# Design review: a minibinder for DNA polymerase III subunit chi

The target was the chi subunit of DNA polymerase III from Ideonella, or possibly one domain of it.

Target sequence: MAQIVFLTGVQDRIALAQRLVRKKVREGGRVCVLGVTPDLRRLSHALWSEPQLEFLPHVHTRVSPEPVVRELTPVWLVEQAVEGLDCDSVINLGVELSDWTARFERVAEIVGVDDEARASGRRRWKAYERAGHELLHHAGG

Starting binder, 64 residues: MKELIAKTKRHIRWFKVMIRYLERLGPNSPRPEESAEDLFNSKKYLKFFKKYLKELEAIYAANN

A model of the two together, with the target as the first chain:
């Protein structure tokens, strides 16, 4: 049973995701970020370039890379499920996947402010609810 | 200071591993444009962090 936190009313999903990723890594965790390609490229650029000394190691991948890359990389950016990444949590930028996110002990579901994002958020909430997961809700500020 | 030096060394190792990995993938990468961008950045940042490490080590040696 996974703990699912819905973070709603989010104006800048990439900025929030960056803060969550940095927090998770500071805590010693390994995190997968699930999103569509443009969102993942925006997040990657933020992790590369601002500021340079705050660079955070990450890989954007569709396949499980070689073991040394996996061992050294705390952050994974993916458009779909990738096996073998050994993440302890997932942050979802808004992708609708059926079961993969629920395999993780902790899930952060980010919901933007627009009508389509809210509708998607409701669908994702109901899917987790039907599967019996613990759901928490934090309205955005 | 010792933690910052250690973190910088870990970044340098990550960049070296990434350069090797991305060069091995080459044009067969599932994401050729993104891989090329990451390879370019990894090389640029490796140079930056190597210079930074030398500065940190000089400061540490001067104070210890």

The site combined a largely hydrophobic surface, including target W48, L53, F55, P57, V59, V69 and L72, with the charged residues R41, R62, E66 and E79. The binder met it with two helices and their connecting loop. All structures and outcomes here were predicted by computation, and none was measured experimentally. Each design was made from the best so far, the incumbent, and compared with it.

1. In the P32→Y, E33→Y variant, the binder's predicted hold on the target was stronger. Neither original loop residue had made steady contact. Binder Y32 now lay against target V59, while Y33 met target T37, R41, H60 and R62 and hydrogen-bonded to E79. Tyrosine, with a broad ring and a polar tip, probably suited this mixed surface, though neither mutation was tested alone. This design became the incumbent.

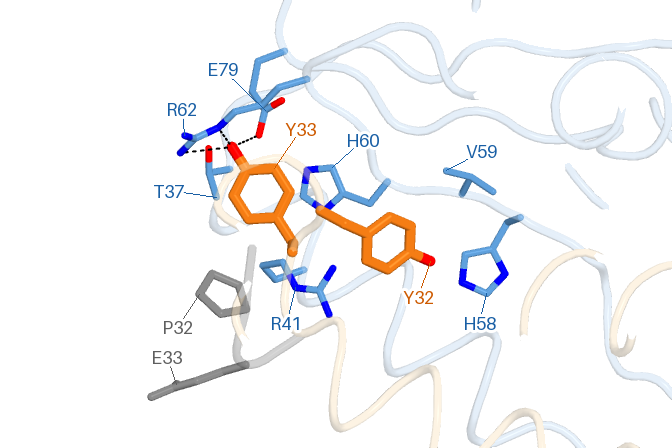
Binder P32→Y and E33→Y (old side chains gray, new orange), with the old binder overlaid on the new pose beside target T37, R41, V59, H60, R62 and E79 (blue). Only one of the repeated predictions is pictured each time, with dashes for its possible hydrogen bonds; only those that persist from model to model count as bonds in the text.

2. The thing to know about W14→H with Y52→F is that it greatly weakened the predicted interaction. In the first helix, binder W14 had nestled among target F55, P57, H58 and L72 and hydrogen-bonded to T73. In the second, binder Y52 had rested on target L53. The variant could not be placed reliably. Histidine's smaller ring was the likelier cause, since phenylalanine preserves most of tyrosine's shape.

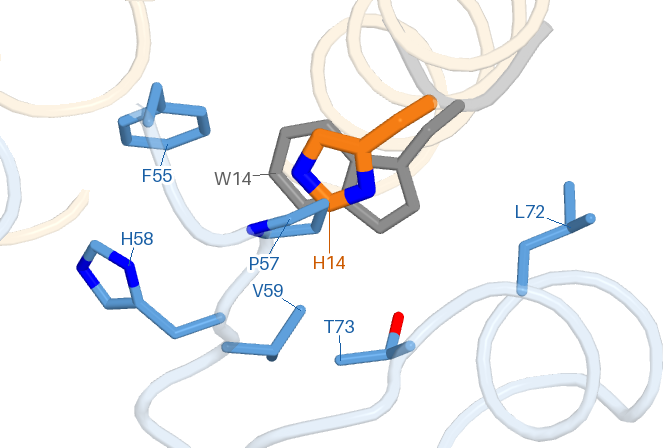
Binder W14→H with target F55, P57, H58, V59, L72 and T73.

3. A6→K with Y21→I on the target: probable improvement, as modelled. Binder position 6 made no steady contact before or after. Binder Y21 had leaned on target P65, E66 and V69, whereas I21 only grazed the last two. Binder R31 gained a hydrogen bond to the target's S64 backbone and binder W14 gained contact with target W48, while binder R24 lost its salt bridge to target E66. A smaller residue at 21 may have let the loop settle, but the direct contacts did not explain the gain. Both mutations were carried forward.

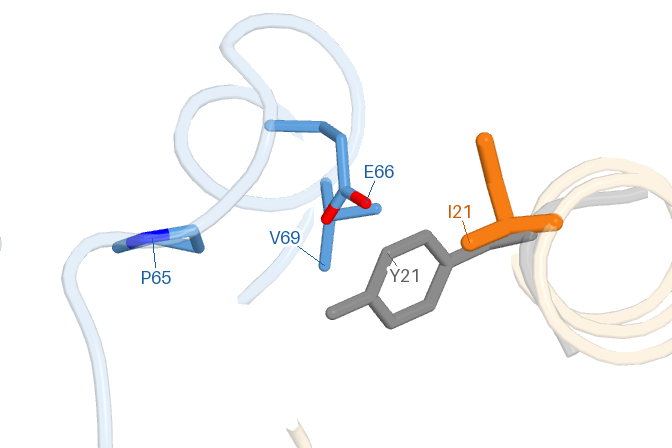
Binder Y21→I with target P65, E66 and V69.

4. With P30→E and S42→L engineered into the binder, the target was expected to find it a looser partner. The backbone of binder P30 had hydrogen-bonded to target R62, which E30 hardly reached. Binder L42 pressed on target W48, which serine had only brushed, while binder W14 and F15 lost contact with that ring. Leucine may have competed with existing packing. The incumbent stayed.

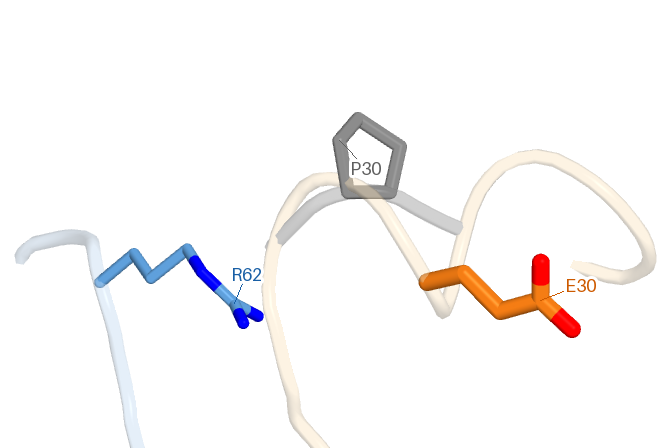
Binder P30→E with target R62.

5. Compared with the incumbent, the binder carrying S42→L and Y45→H showed a loss of predicted affinity. Binder L42 again met target W48 as binder W14 lost it. Binder H45 kept tyrosine's packing against target W48, Q52 and F55, but not its hydrogen bonds to the W48 and S49 backbone. Histidine was probably too short to make them, though either mutation could have caused the loss.

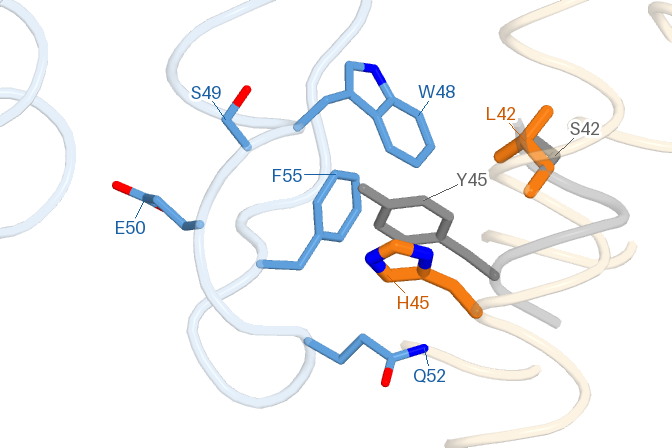
Binder S42→L and Y45→H with target W48, S49, E50, Q52 and F55.

6. In the P30→E, Y52→L variant, the computed hold on the target was about the same. This time binder E30 kept the backbone hydrogen bond to target R62, a contact that needs no particular side chain. Binder L52 still covered target L53, suggesting that an aliphatic group could replace the ring. The tolerance of E30 pointed toward L42 as the burden in design 4. Neither mutation was adopted.

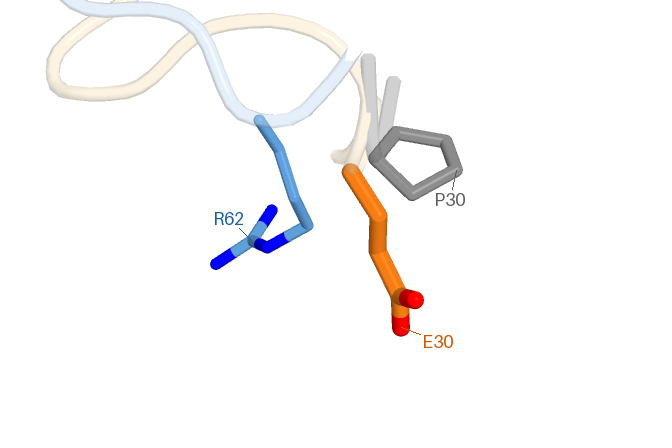
Binder P30→E beside target R62.

7. The main point about S42→L with F48→Y is that it sharply weakened the modelled interaction. Binder Y48 touched target Q52 and L53 as phenylalanine had. Once more binder L42 gained target W48 while binder W14 lost it, and binder P30 and R31 lost their backbone hydrogen bonds to target R62. Every design containing L42 had fared worse, but the local contacts did not explain the size of this drop.

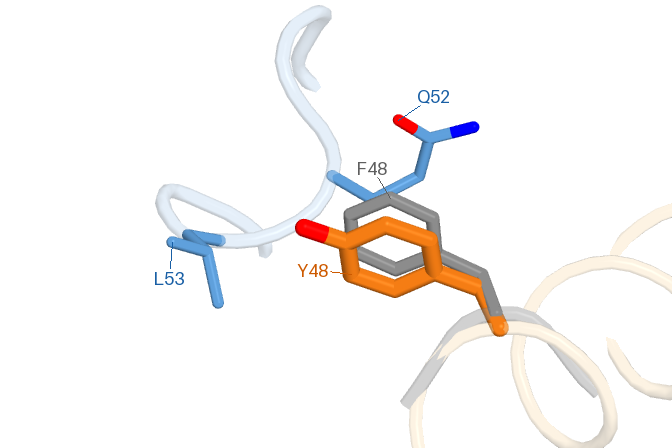
Binder F48→Y with target Q52 and L53.

8. Y32→E with Y52→K on the target: probable impairment, by prediction. Binder Y32 had lain against target V59, T61 and E66, hydrogen-bonding to the last. E32 instead made backbone hydrogen bonds with target T61 and R62 and touched V63, while binder R31 lost its grip on target R62, V63 and S64. Binder K52 gave up target L53. The charged replacements seemed to rearrange the loop contacts and sacrifice hydrophobic packing.

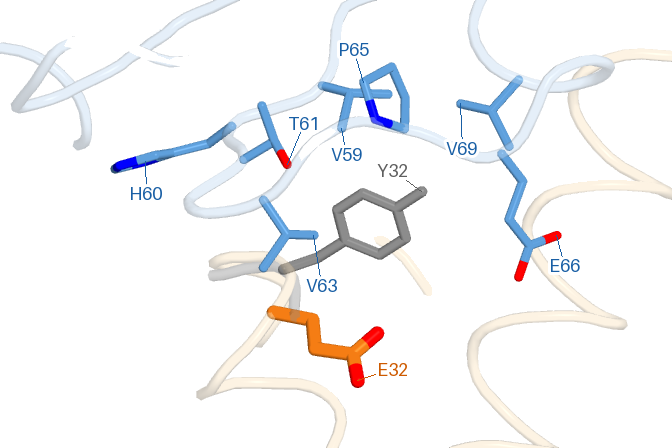
Binder Y32→E with target V59, H60, T61, V63 and E66.

9. Once F15→D and R31→Q were built in, the target was predicted to find the binder a much looser partner. Binder F15 had packed against target W48 and F55, but D15 scarcely reached F55. Binder Q31 kept contact with target V63 but lacked arginine's salt bridge to E66 and hydrogen bond to S64. The whole binder shifted. Placing a carboxylate beside aromatic rings and removing a charge pair were both plausible costs.

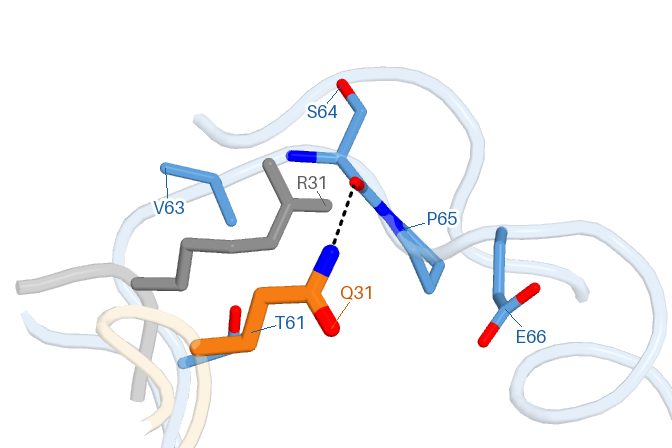
Binder R31→Q with target T61, V63, S64, P65 and E66.

10. Relative to the incumbent, the binder carrying F48→R and F49→Y lost computed affinity. Binder F48 had covered target Q52 and L53, whereas R48 only skimmed Q52. Binder Y49 kept its packing on target Q52 and added a hydrogen bond to that residue's backbone. The new bond apparently did not make up for the lost nonpolar contact.

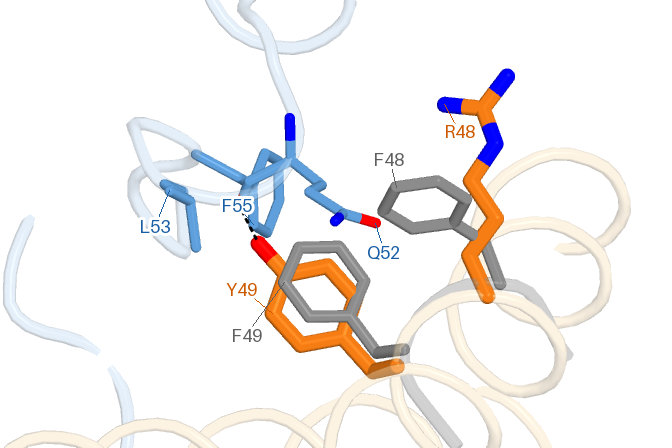
Binder F48→R and F49→Y with target Q52, L53 and F55.

11. In the M18→E, E37→L variant, the binder's predicted hold was far weaker. Binder M18 had sat against target V59 and V69, and binder E37 had formed a salt bridge with target R41. No dependable placement emerged, so the new contacts were unknown. Both changes looked chemically mismatched, offering a charge to valines and a hydrocarbon to arginine.

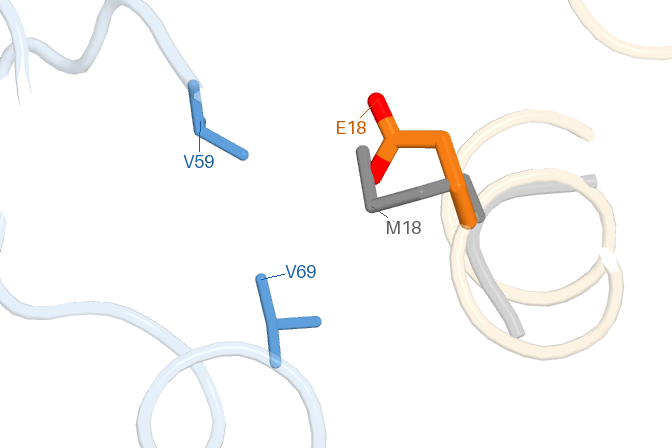
Binder M18→E, overlaid on the incumbent's pose, with target V59 and V69.

12. What mattered about R24→H with E37→L was that it greatly weakened the computed interaction. Binder L37 had no steady contact in place of the bridge to target R41. Binder R24 had been at the fringe of target E66, while H24 met target V68 in a different binding pose. E37→L was common to this large loss and the previous one, making it a suspect, though it was never isolated.

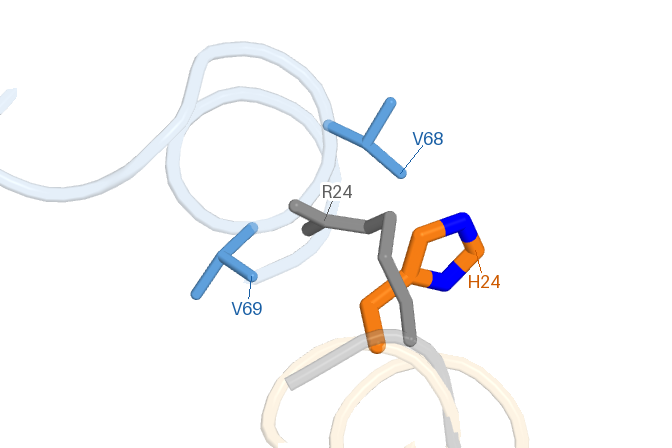
Binder R24→H with target V68 and V69, the old binder overlaid on the new pose.

13. D38→N with Y45→M on the target: probable impairment of modelled binding. Binder N38 stayed against target W48, as aspartate had. Binder M45 retained packing on target W48, Q52 and F55 but had no hydroxyl to bond with the W48 and S49 backbone. Together with design 5, this suggested that packing was only part of the tyrosine's contribution.

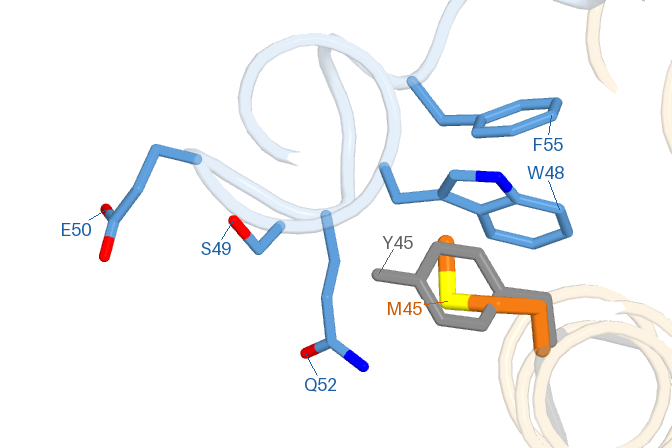
Binder Y45→M with target W48, S49, E50, Q52 and F55.

14. With W14→L and F49→M introduced, the target was expected to find the binder a far looser partner. Binder W14 had spanned target W48, F55, P57, H58, L72 and T73, whereas binder F49 had touched only target Q52. The variant's position on the target was uncertain. As in design 2, the likeliest cause was the loss of tryptophan's broad ring and its hydrogen bond to target T73.

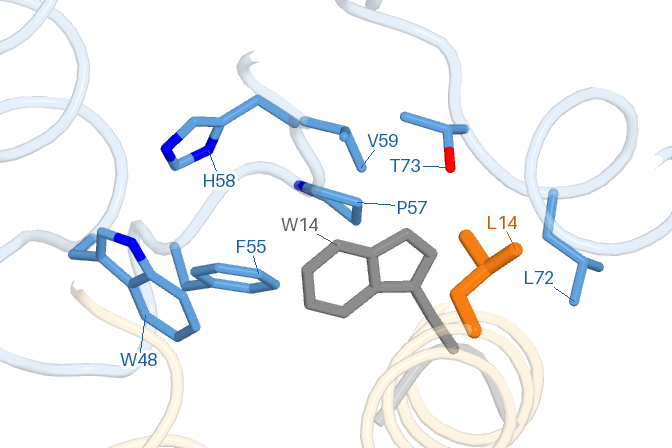
Binder W14→L, overlaid on the incumbent's pose, with target W48, F55, P57, H58, L72 and T73.

15. Against the incumbent, the binder carrying R13→A and R31→N showed lower predicted affinity. The long side chain of binder R13 had lain on target L72, which alanine hardly reached. Binder N31 kept the contacts with target R62 and V63 but lost those with S64 and E66. Arginine's reach may have mattered at both positions, along with its charge at 31.

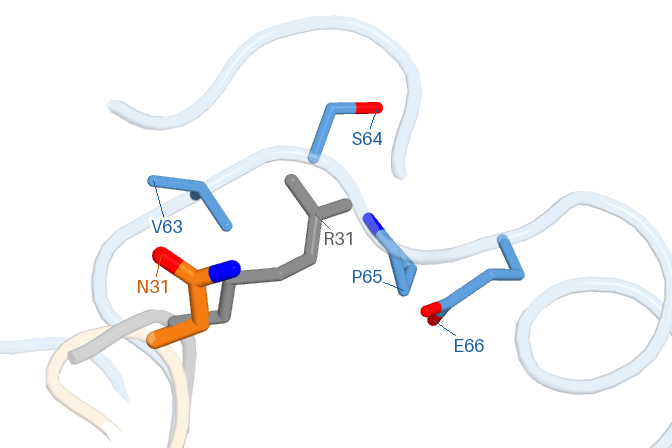
Binder R31→N with target V63, S64, P65 and E66.

16. In the F48→L, Y52→V variant, the modelled hold on the target was weaker. Binder F48 had met target Q52 and L53, and binder Y52 had also covered that leucine. Neither replacement made steady contact. Both were hydrophobic, so insufficient reach was the likely problem.

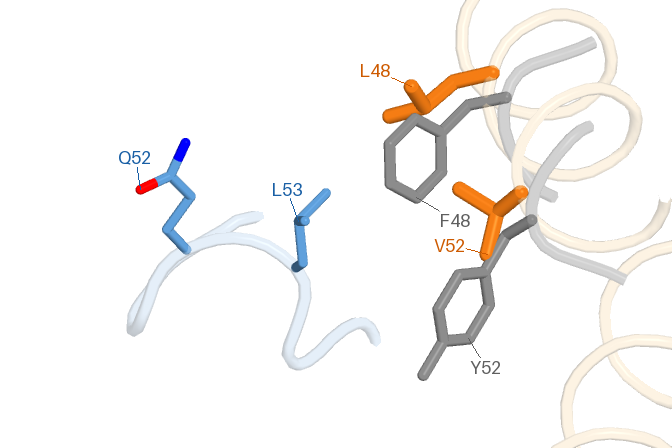
Binder F48→L and Y52→V with target Q52 and L53.

17. The thing to know about R24→K with Y52→W is that it left the predicted interaction roughly unchanged. Binder R24 had only brushed target E66, and K24 had no steady partner. Binder W52 rested on target L53 as tyrosine had, so the larger ring seemed to add little. The incumbent was retained.

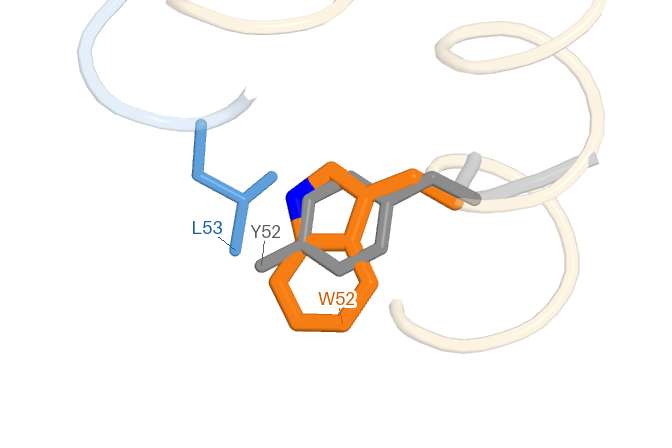
Binder Y52→W with target L53.

Design 3 was the best overall, carrying A6→K, Y21→I, P32→Y and E33→Y. It was predicted to be far better than the starting binder, with a confidently modelled interface.

Final sequence: MKELIKKTKRHIRWFKVMIRILERLGPNSPRYYESAEDLFNSKKYLKFFKKYLKELEAIYAANN

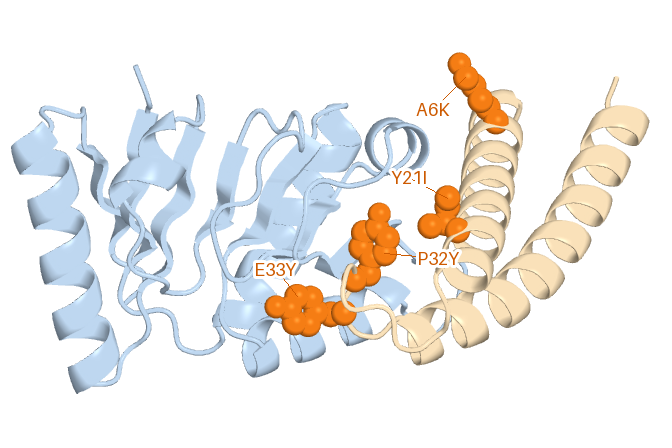
The final complex, with the target pale blue, the binder pale orange, and the side chains from A6→K, Y21→I, P32→Y and E33→Y as orange spheres.

Because mutations came in pairs, the preferences at single positions remained inferences. In the binder's first helix, the predictions favored tryptophan at 14, supported by an aromatic residue at 15 against target W48 and F55, a nonpolar one at 18 against target V59 and V69, and a long one at 13 over target L72. In the loop, they favored arginine at 31 to reach target E66, and tyrosines at 32 and 33 along target V59 to R62.

In the second helix, they favored glutamate at 37 near target R41, although designs 6 and 17 lost that salt bridge without evident cost. They also favored tyrosine at 45 for both packing and hydrogen bonds to the target backbone, and phenylalanine at 48 against target Q52 and L53. Binder position 52 accepted tyrosine, leucine or tryptophan, all of which reached target L53. The predictions argued against shrinking binder W14 or R31, placing leucine at 37 or 42, and putting charges at the packing positions 15, 18, 32, 48 and 52.